# Nanobody design against a Streptomyces DUF3291 protein

The starting design was a 115-residue nanobody (VHH) set against a DUF3291 domain-containing protein from Streptomyces, whose sequence here may cover just one domain. All structures and binding effects described below were inferred by computation, and none was measured.

Target sequence: MPTLGWITPNPAPPHQQVFVMASRFELKSLSDVPKFLIKSLSSWSQVKKARGAYGASLIAQPFKRVFYTLSAWEDRSTLYAYAKADPHGEAMRAMRPACRRSTFVYWEADSAQLPISWDEAKRRLDAKAREDAAPGDRAA

Starting nanobody: EVQLVESGGGLVQAGESLRLSCAASGSISSINQYGWYRQPPGKQREGVAAINDDDGTAYAESVKGRFAISKANAKNTVYLQMNSLRPEDTAVYYCKVLFGNTAYWGQGTQVTVSS

This is the structural model for those sequences.
């Protein structure tokens, strides 16, 4: 069950490729959790109004210090405009030192596939995290 | 559990109108988005129209100006008014409802437009 269920800031046009992003943040300490939560709520308010945002959902696991985001966008440039703008941009800069690990994954989907399932998003995030952890020069 | 019931399909002549309805029932409190999709004979399912909870709408280019999506929140019902129908609009029409992180689909209603 997501902590914040799927929202649709703008209806996606039918038969449109949408740009999907999922992320997982693991914090260093439980003491970082309250600030991350507050910043997450600000970013959530921002996405509700974001141009080109076709959907978003969030999972917060505060006692595990893990946070997941999932969002769908018109294209890469609309996602990057959202991500760069404050409060999200400030939130990322402020919370970067508190993150032990962060994983980002991106893909395209047809608008008919919205909402993106959390099972799919987590599978992609797990695969990316495993890839990032594997040393490229290590003998099998 | 959520159930969707479509109605309003049928056989009509080109140039005529039809109105489709889709009522959602069950354990449902508020709906993020309604949508209409169609599957023409021998083709893949394609999107037709969508409406979100703020009444924002989107349409496929082929139906703009002819089709109108609307909703009645009190009834958890979405409508598709289809005007100036063409033989190319012949398809099984499906409603889609987004609730929580799940999409729910109706079983479909046939619309046939003869020339």
């Amino acid at each position: 069950m997501p902590t914040l269920g799927w929202i649709t800031p703008n209806p996606a046009p039918p038969h449109q490729q949408v740009f999907v992003m999922a992320s997982r943040f693991e914090l260093k300490s439980l003491s970082d959790v309250p600030k991350f939560l507050i910043k997450s709520l600000s970013s959530w308010s921002q996405v509700k109004k974001a141009r080109g945002a076709y959907g978003a959902s969030l999972i917060a696991q505060p006692f595990k210090r893990v946070f997941y985001t999932l969002s769908a966008w018109e294209d890469r440039s609309t996602l990057y405009a959202y991500a760069k703008a404050d409060p999200h941009g400030e939130a990322m800069r402020a919370m970067r030192p508190a993150c032990r690990r962060s994983t980002f994954v991106y893909w395209e989907a047809d608008s008919a596939q919205l909402p993106i399932s959390w099972d799919e998003a987590k599978r992609r995030l797990d695969a990316k995290a495993r890839e990032d952890a594997a040393p490229g020069d290590r003998a099998a | 559990e959520v159930q969707l019931v479509e109605s309003g399909g049928g056989l009509v002549q080109a140039g005529e109108s039809l109105r489709l309805s889709c009522a959602a029932s069950g354990s449902i409190s508020s709906i993020n988005q309604y949508g209409w999709y169609r599957q023409p004979p021998g083709k893949q399912r394609e999107g037709v129209a969508a409406i979100n909870d703020d009444d924002g709408t989107a349409y496929a280019e082929s139906v703009k100006g002819r089709f109108a999506i609307s909703k009645a929140n009190a009834k958890n019902t979405v409508y598709l008014q289809m005007n100036s129908l063409r033989p190319e609009d012949t398809a099984v029409y499906y409603c889609k409802v987004l609730f929580g992180n799940t999409a729910y689909w109706g079983q479909g209603t046939q619309v046939t437009v003869s020339s």

Residues are numbered sequentially along each chain, without an antibody numbering scheme.

The nanobody lay along a proline-rich loop near the target's N-terminus. N32 in CDR1 and N101 in CDR3 hydrogen-bonded to the backbone of target W6. In CDR2, N52 bonded to the backbone of target T8 and rested against T8 and P11, while A58 also touched P11. The framework continued along the loop, with A60 against target P14, E46 against target H15, and the G47 backbone bonded to that histidine.

A second patch lay near the target's C-terminal end. There the nanobody's Y37 met target A112, K96 hydrogen-bonded to the backbone of target A112 and L114, and L98 leaned on target P115. Each round mutated the current lead, meaning the best design so far, and was compared with it.

## Round 1: G100A

G100A in CDR3 weakened predicted binding. The glycine had only grazed target W6, and the alanine variant could not be placed with confidence. So slight a contact does not explain the loss, although glycine can adopt backbone angles that alanine disfavors, and the loop may have needed them. The starting design remained the lead.

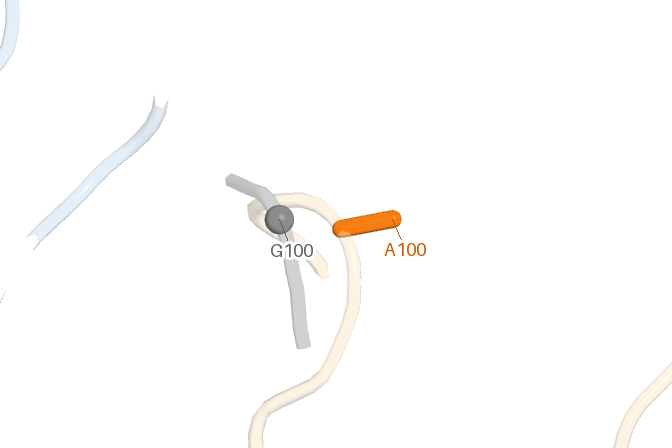
Close-up of G100A, with no target residue near enough to be drawn; the close-ups show old side chains in gray, new ones in orange and target residues in blue. These views use one predicted model apiece and draw its polar contacts as dashes; only those that persist from model to model count as bonds in the text.

## Round 2: N101L

N101L in CDR3 was predicted to be strongly deleterious. The asparagine had hydrogen-bonded to the backbone of target W6, and no reliable binding geometry emerged with leucine. Leucine is similar in size but has no side-chain donor or acceptor, so the missing polar contact was a likely cause. The mutation was dropped.

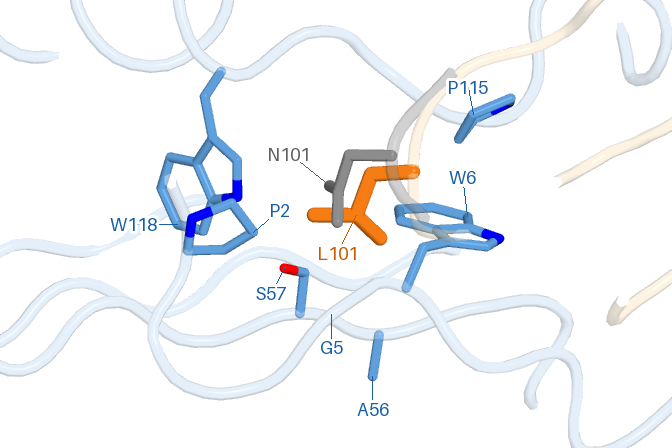
N101L laid onto the earlier design's pose, with target residues including G5, W6, S57 and W118.

## Round 3: A103V

With A103V, also in CDR3, predicted affinity decreased. Alanine had sat at the edge of contact with target L114 and P115, and the position of the valine variant on the target was uncertain. A branched side chain may have crowded this spot or disturbed the loop, but the contacts did not settle the matter. Alanine stayed.

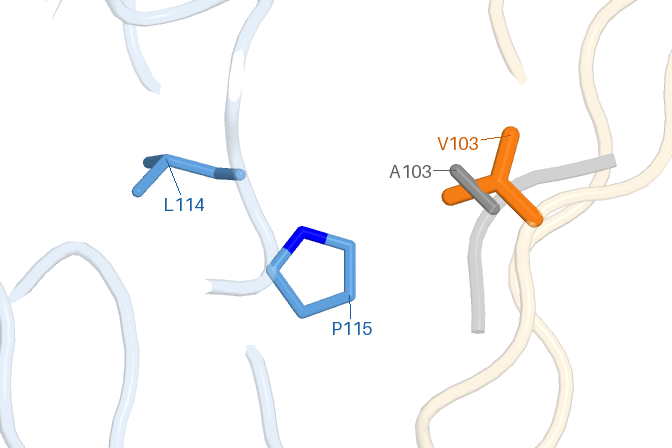
A103V beside target L114 and P115.

## Round 4: G56W

G56W in CDR2 was predicted to diminish binding greatly. Glycine had made only marginal contact with target P11, and the tryptophan variant yielded no trustworthy model of the complex. Aromatic rings often stack well on proline, but this large, rigid one may not have fitted beside the target loop. The lead was unchanged.

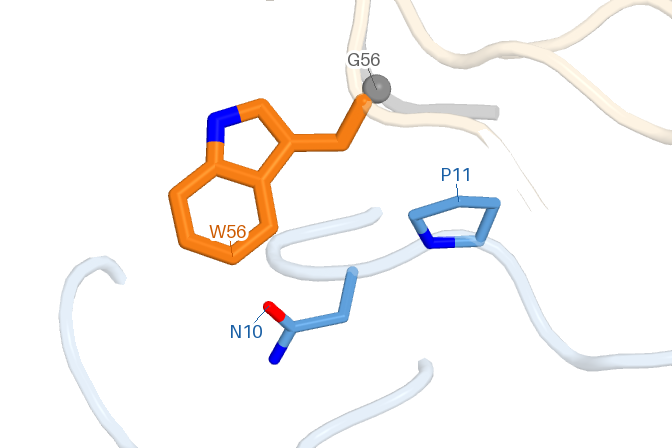
G56W near target N10 and P11.

## Round 5: L98I

Predicted binding was stronger with L98I in CDR3. Leucine had rested against target P115, and isoleucine kept that contact while also reaching target W6. The two residues have the same size and nonpolar character, but isoleucine branches closer to the backbone. That shape probably suited the space between the tryptophan and the proline, linking the target's two patches. The L98I design became the current lead.

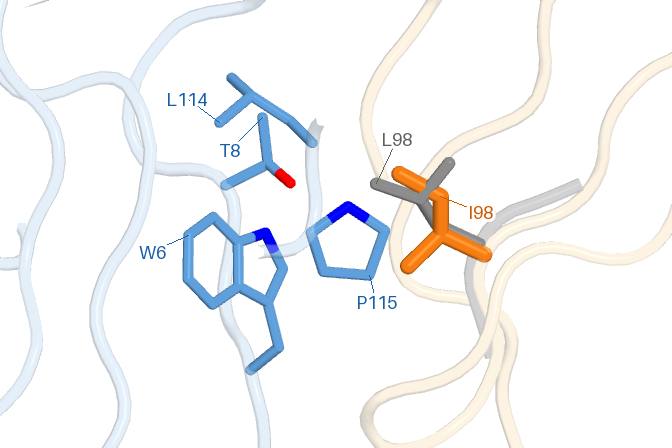
L98I with target W6, T8, L114 and P115.

## Round 6: N101F

The predicted effect of N101F was negative. In the current lead, the nanobody's N101 lay against target P2 and W6 and hydrogen-bonded to both the W6 backbone and target S57. Phenylalanine gave up those interactions and instead met target T3, G5 and W118, while the nanobody's G100 gained a backbone-to-backbone hydrogen bond with target W6.

The new contacts apparently did not make up for the old ones. Together with N101L, this suggested that the site favored a polar amide over a hydrophobic side chain. N101 was retained.

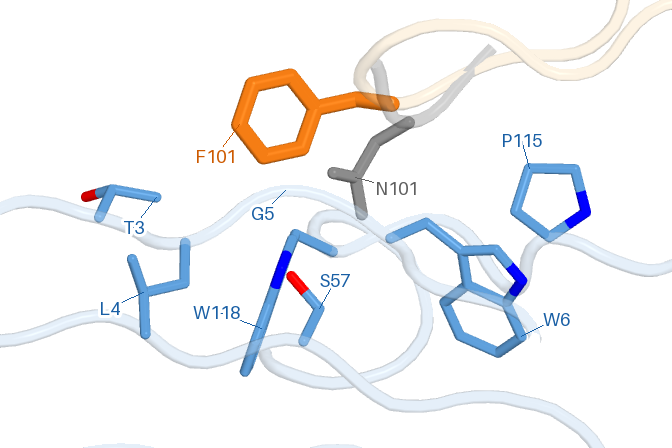
N101F among target residues including T3, G5, W6, S57 and W118.

## Round 7: I98K

I98K sharply decreased predicted affinity. Isoleucine had nestled against target W6 and P115, whereas the lysine variant had no dependable placement. Leucine and isoleucine had both been accommodated here, so the likely problem was a charged group on a nonpolar surface, where shedding water is costly. The lead kept I98.

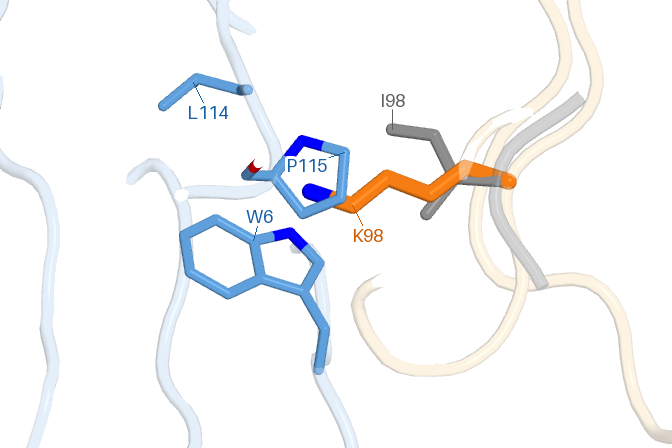
I98K laid onto the earlier design's pose, with target W6, L114 and P115.

## Round 8: T102L

T102L in CDR3 was predicted to be neutral. Threonine and leucine alike only brushed target P115. The larger hydrophobic side chain found no additional packing, which suggested that this position lay at the margin of the interface. It was not carried forward.

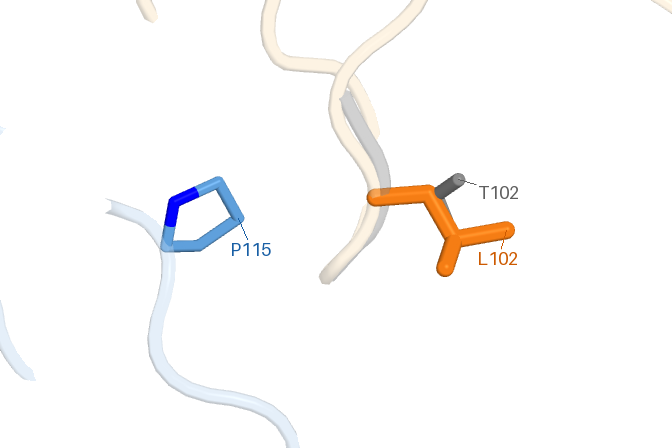
T102L near target P115.

## Round 9: K96H

K96H in CDR3 was predicted to be deleterious. Lysine had hydrogen-bonded to the backbone of target A112 and L114, but histidine made only faint contact with L114. The nanobody's A60 also lost its contact with target P14.

Lysine carries a charged amino group on a long, flexible chain and can donate to neighboring backbone carbonyls. The shorter, mostly uncharged histidine probably lacked the reach and geometry to do the same. K96 stayed.

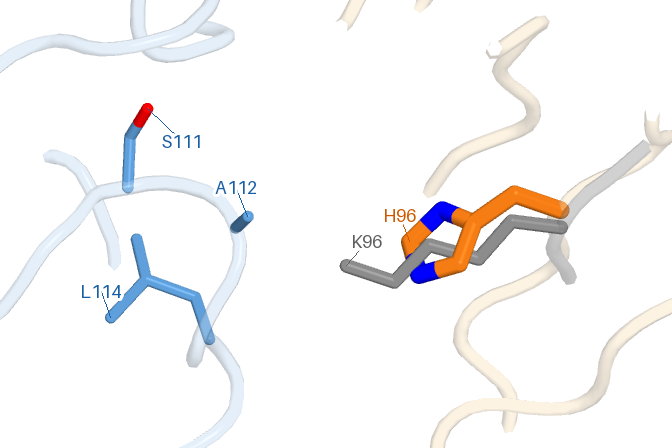
K96H with target S111, A112 and L114.

## Round 10: G56K

G56K was predicted to boost binding. Where glycine had scarcely reached target P11, lysine packed against it and hydrogen-bonded to target N10 and the backbone of target P9. Elsewhere, the nanobody's N101 lost contact with target P2.

Lysine seemed to suit both aspects of this loop, offering an aliphatic stem for the proline ring and a polar tip for exposed acceptors. Its slim, flexible shape may explain why it fared differently from tryptophan. The current lead became G56K+L98I.

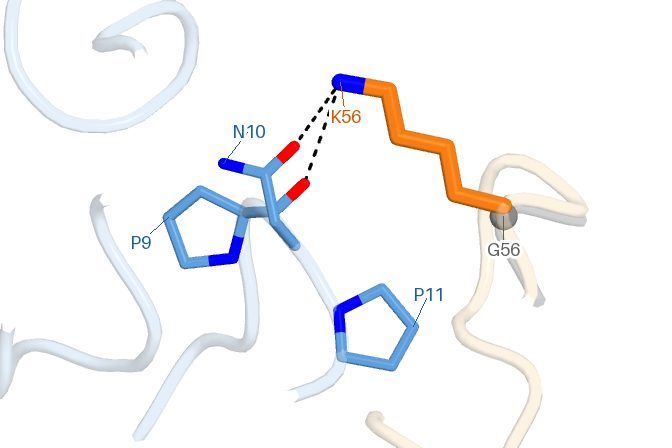
G56K alongside target P9, N10 and P11.

## Round 11: A58V

A58V in CDR2 left predicted affinity about the same. Alanine had touched target P11, and valine extended that packing to target P13, but the nanobody's A60 no longer met target P14. The gain and the loss may have offset each other along this run of prolines. The lead kept alanine.

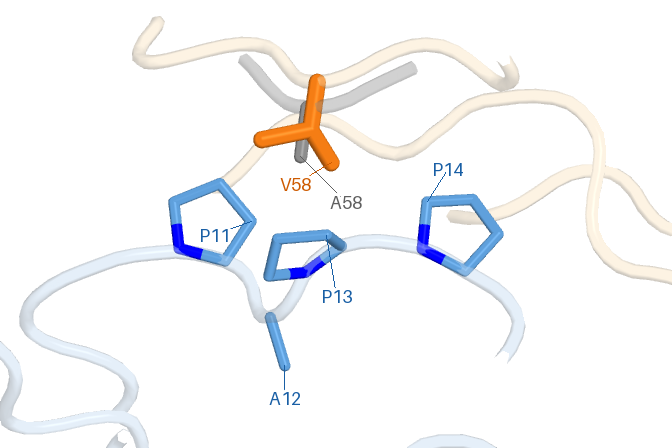
A58V next to target P11, A12, P13 and P14.

## Round 12: Y59F

The predicted effect of Y59F in CDR2 was negligible. Both aromatic residues made only glancing contact with target P14. The mutation removed just the tyrosine hydroxyl, which appeared to contribute little to the interface. Y59 was left in place.

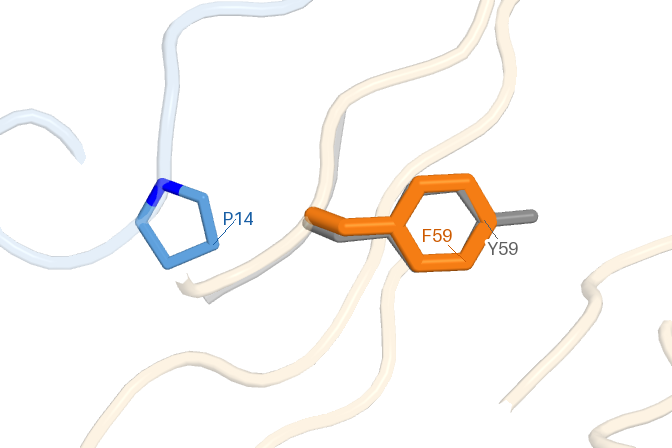
Y59F near target P14.

## Round 13: N32A

Predicted affinity increased with N32A in CDR1. Asparagine had hydrogen-bonded to the backbone of target W6, and alanine traded that bond for packing against target W6 and I7. The nanobody's N101 gained contact with target W118. Its I98 also regained contact with target W6, an interaction seen in round 5 that seemed to vary between models.

A small nonpolar side chain probably let CDR1 settle against these hydrophobic residues, which may have helped CDR3 seat as well. A hydrogen bond is not always worth keeping, since the polar group must give up water to form it. N32A+G56K+L98I became the current lead.

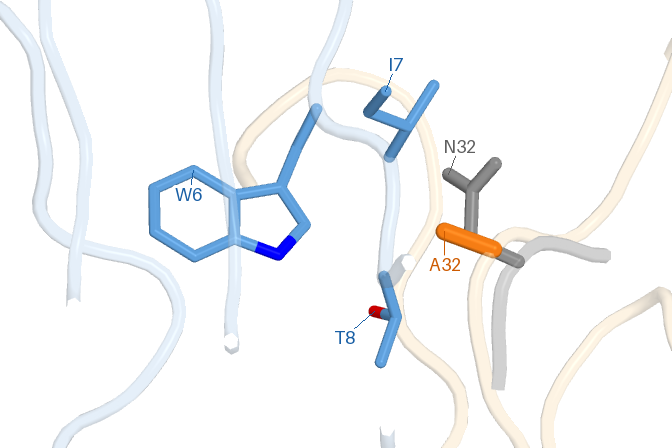
N32A with target W6, I7 and T8.

## Round 14: Y59L

Y59L made no appreciable difference to predicted binding. Leucine, like tyrosine, stayed at the fringe of target P14. Taken with Y59F, this suggested that the interface depended on neither the hydroxyl nor the ring at this position. The mutation was not adopted.

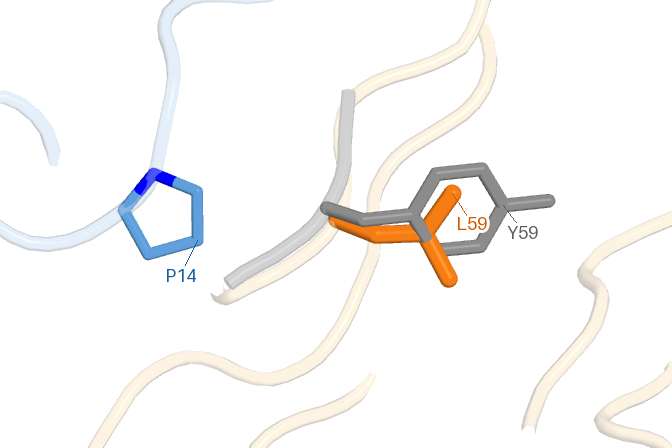
Y59L near target P14.

## Round 15: K56P

Predicted binding was much weaker with K56P. Proline still packed against target P11 but lost lysine's hydrogen bonds to target N10 and the P9 backbone. The changes extended to CDR1, where A32 lost contact with target W6 and I7, and Q33 with target T8.

Proline has no hydrogen-bond donor and restricts the backbone, so it may have both removed an anchor and shifted the nanobody's seating. Packing on P11 alone did not appear sufficient. K56 was kept.

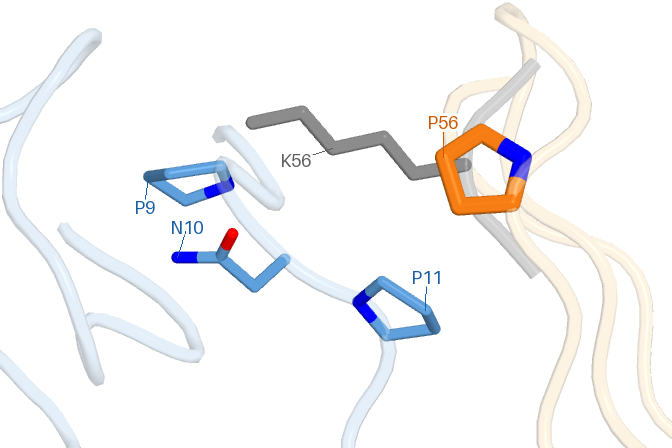
K56P alongside target P9, N10 and P11.

## Round 16: N52D

N52D in CDR2 had a strongly negative predicted effect. In the current lead, asparagine hydrogen-bonded to the backbone of target T8 and P9 and lay against T8 and P11. The aspartate variant could not be confidently positioned.

Aspartate has nearly the same shape, but it replaces the amide donor with a negatively charged oxygen. Facing backbone carbonyls, it would probably turn attraction into repulsion. The lead kept N52.

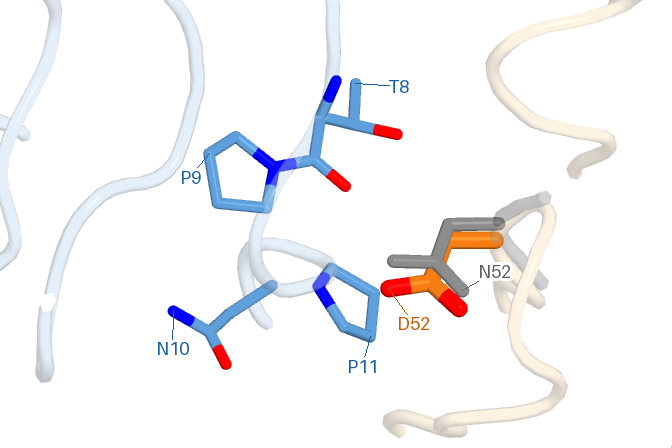
N52D with target T8, P9, N10 and P11.

## The final design

The best design overall was N32A+G56K+L98I. Its predicted binding was much stronger than that of the starting nanobody, and its interface was modelled with confidence.

Final nanobody: EVQLVESGGGLVQAGESLRLSCAASGSISSIAQYGWYRQPPGKQREGVAAINDDDKTAYAESVKGRFAISKANAKNTVYLQMNSLRPEDTAVYYCKVIFGNTAYWGQGTQVTVSS

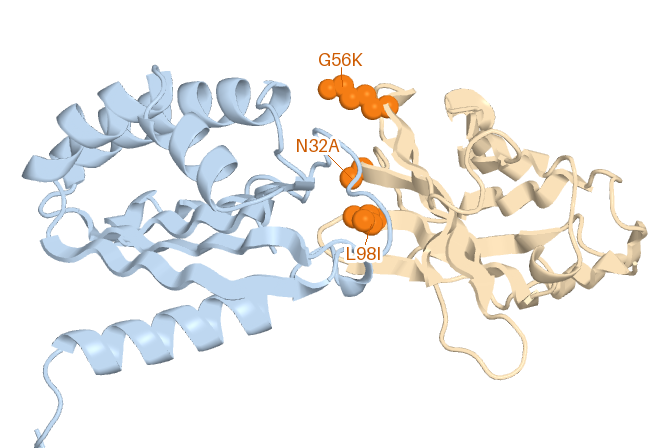
The whole final complex, with the target in pale blue, the nanobody in pale orange and the side chains that differ from the start as orange spheres.

## What the target wants from a binder

The predictions favored hydrogen-bond donors facing the target's exposed backbone. On the nanobody, these were N52 for target T8 and P9, K56 for P9 and the neighboring N10, K96 for A112 and L114, and N101 for W6, with a further bond to S57. The asparagines supplied compact amides, while the lysines supplied reach.

Around target W6, I7 and P115, the predictions favored well-fitted nonpolar side chains: a small alanine at nanobody position 32 and a branched isoleucine at 98. Supporting contacts came from Q33 on target T8, Y37 on A112, A58 on P11 and A60 on P14. Nanobody positions 58, 59 and 102 tolerated the substitutions tried without a predicted gain.

The changes to avoid, according to the predictions, were aspartate at nanobody position 52, tryptophan or proline at 56, histidine at 96, lysine at 98 and hydrophobic replacements at 101. Keeping G100 and A103 small was also favored, although the structural reasons remained uncertain.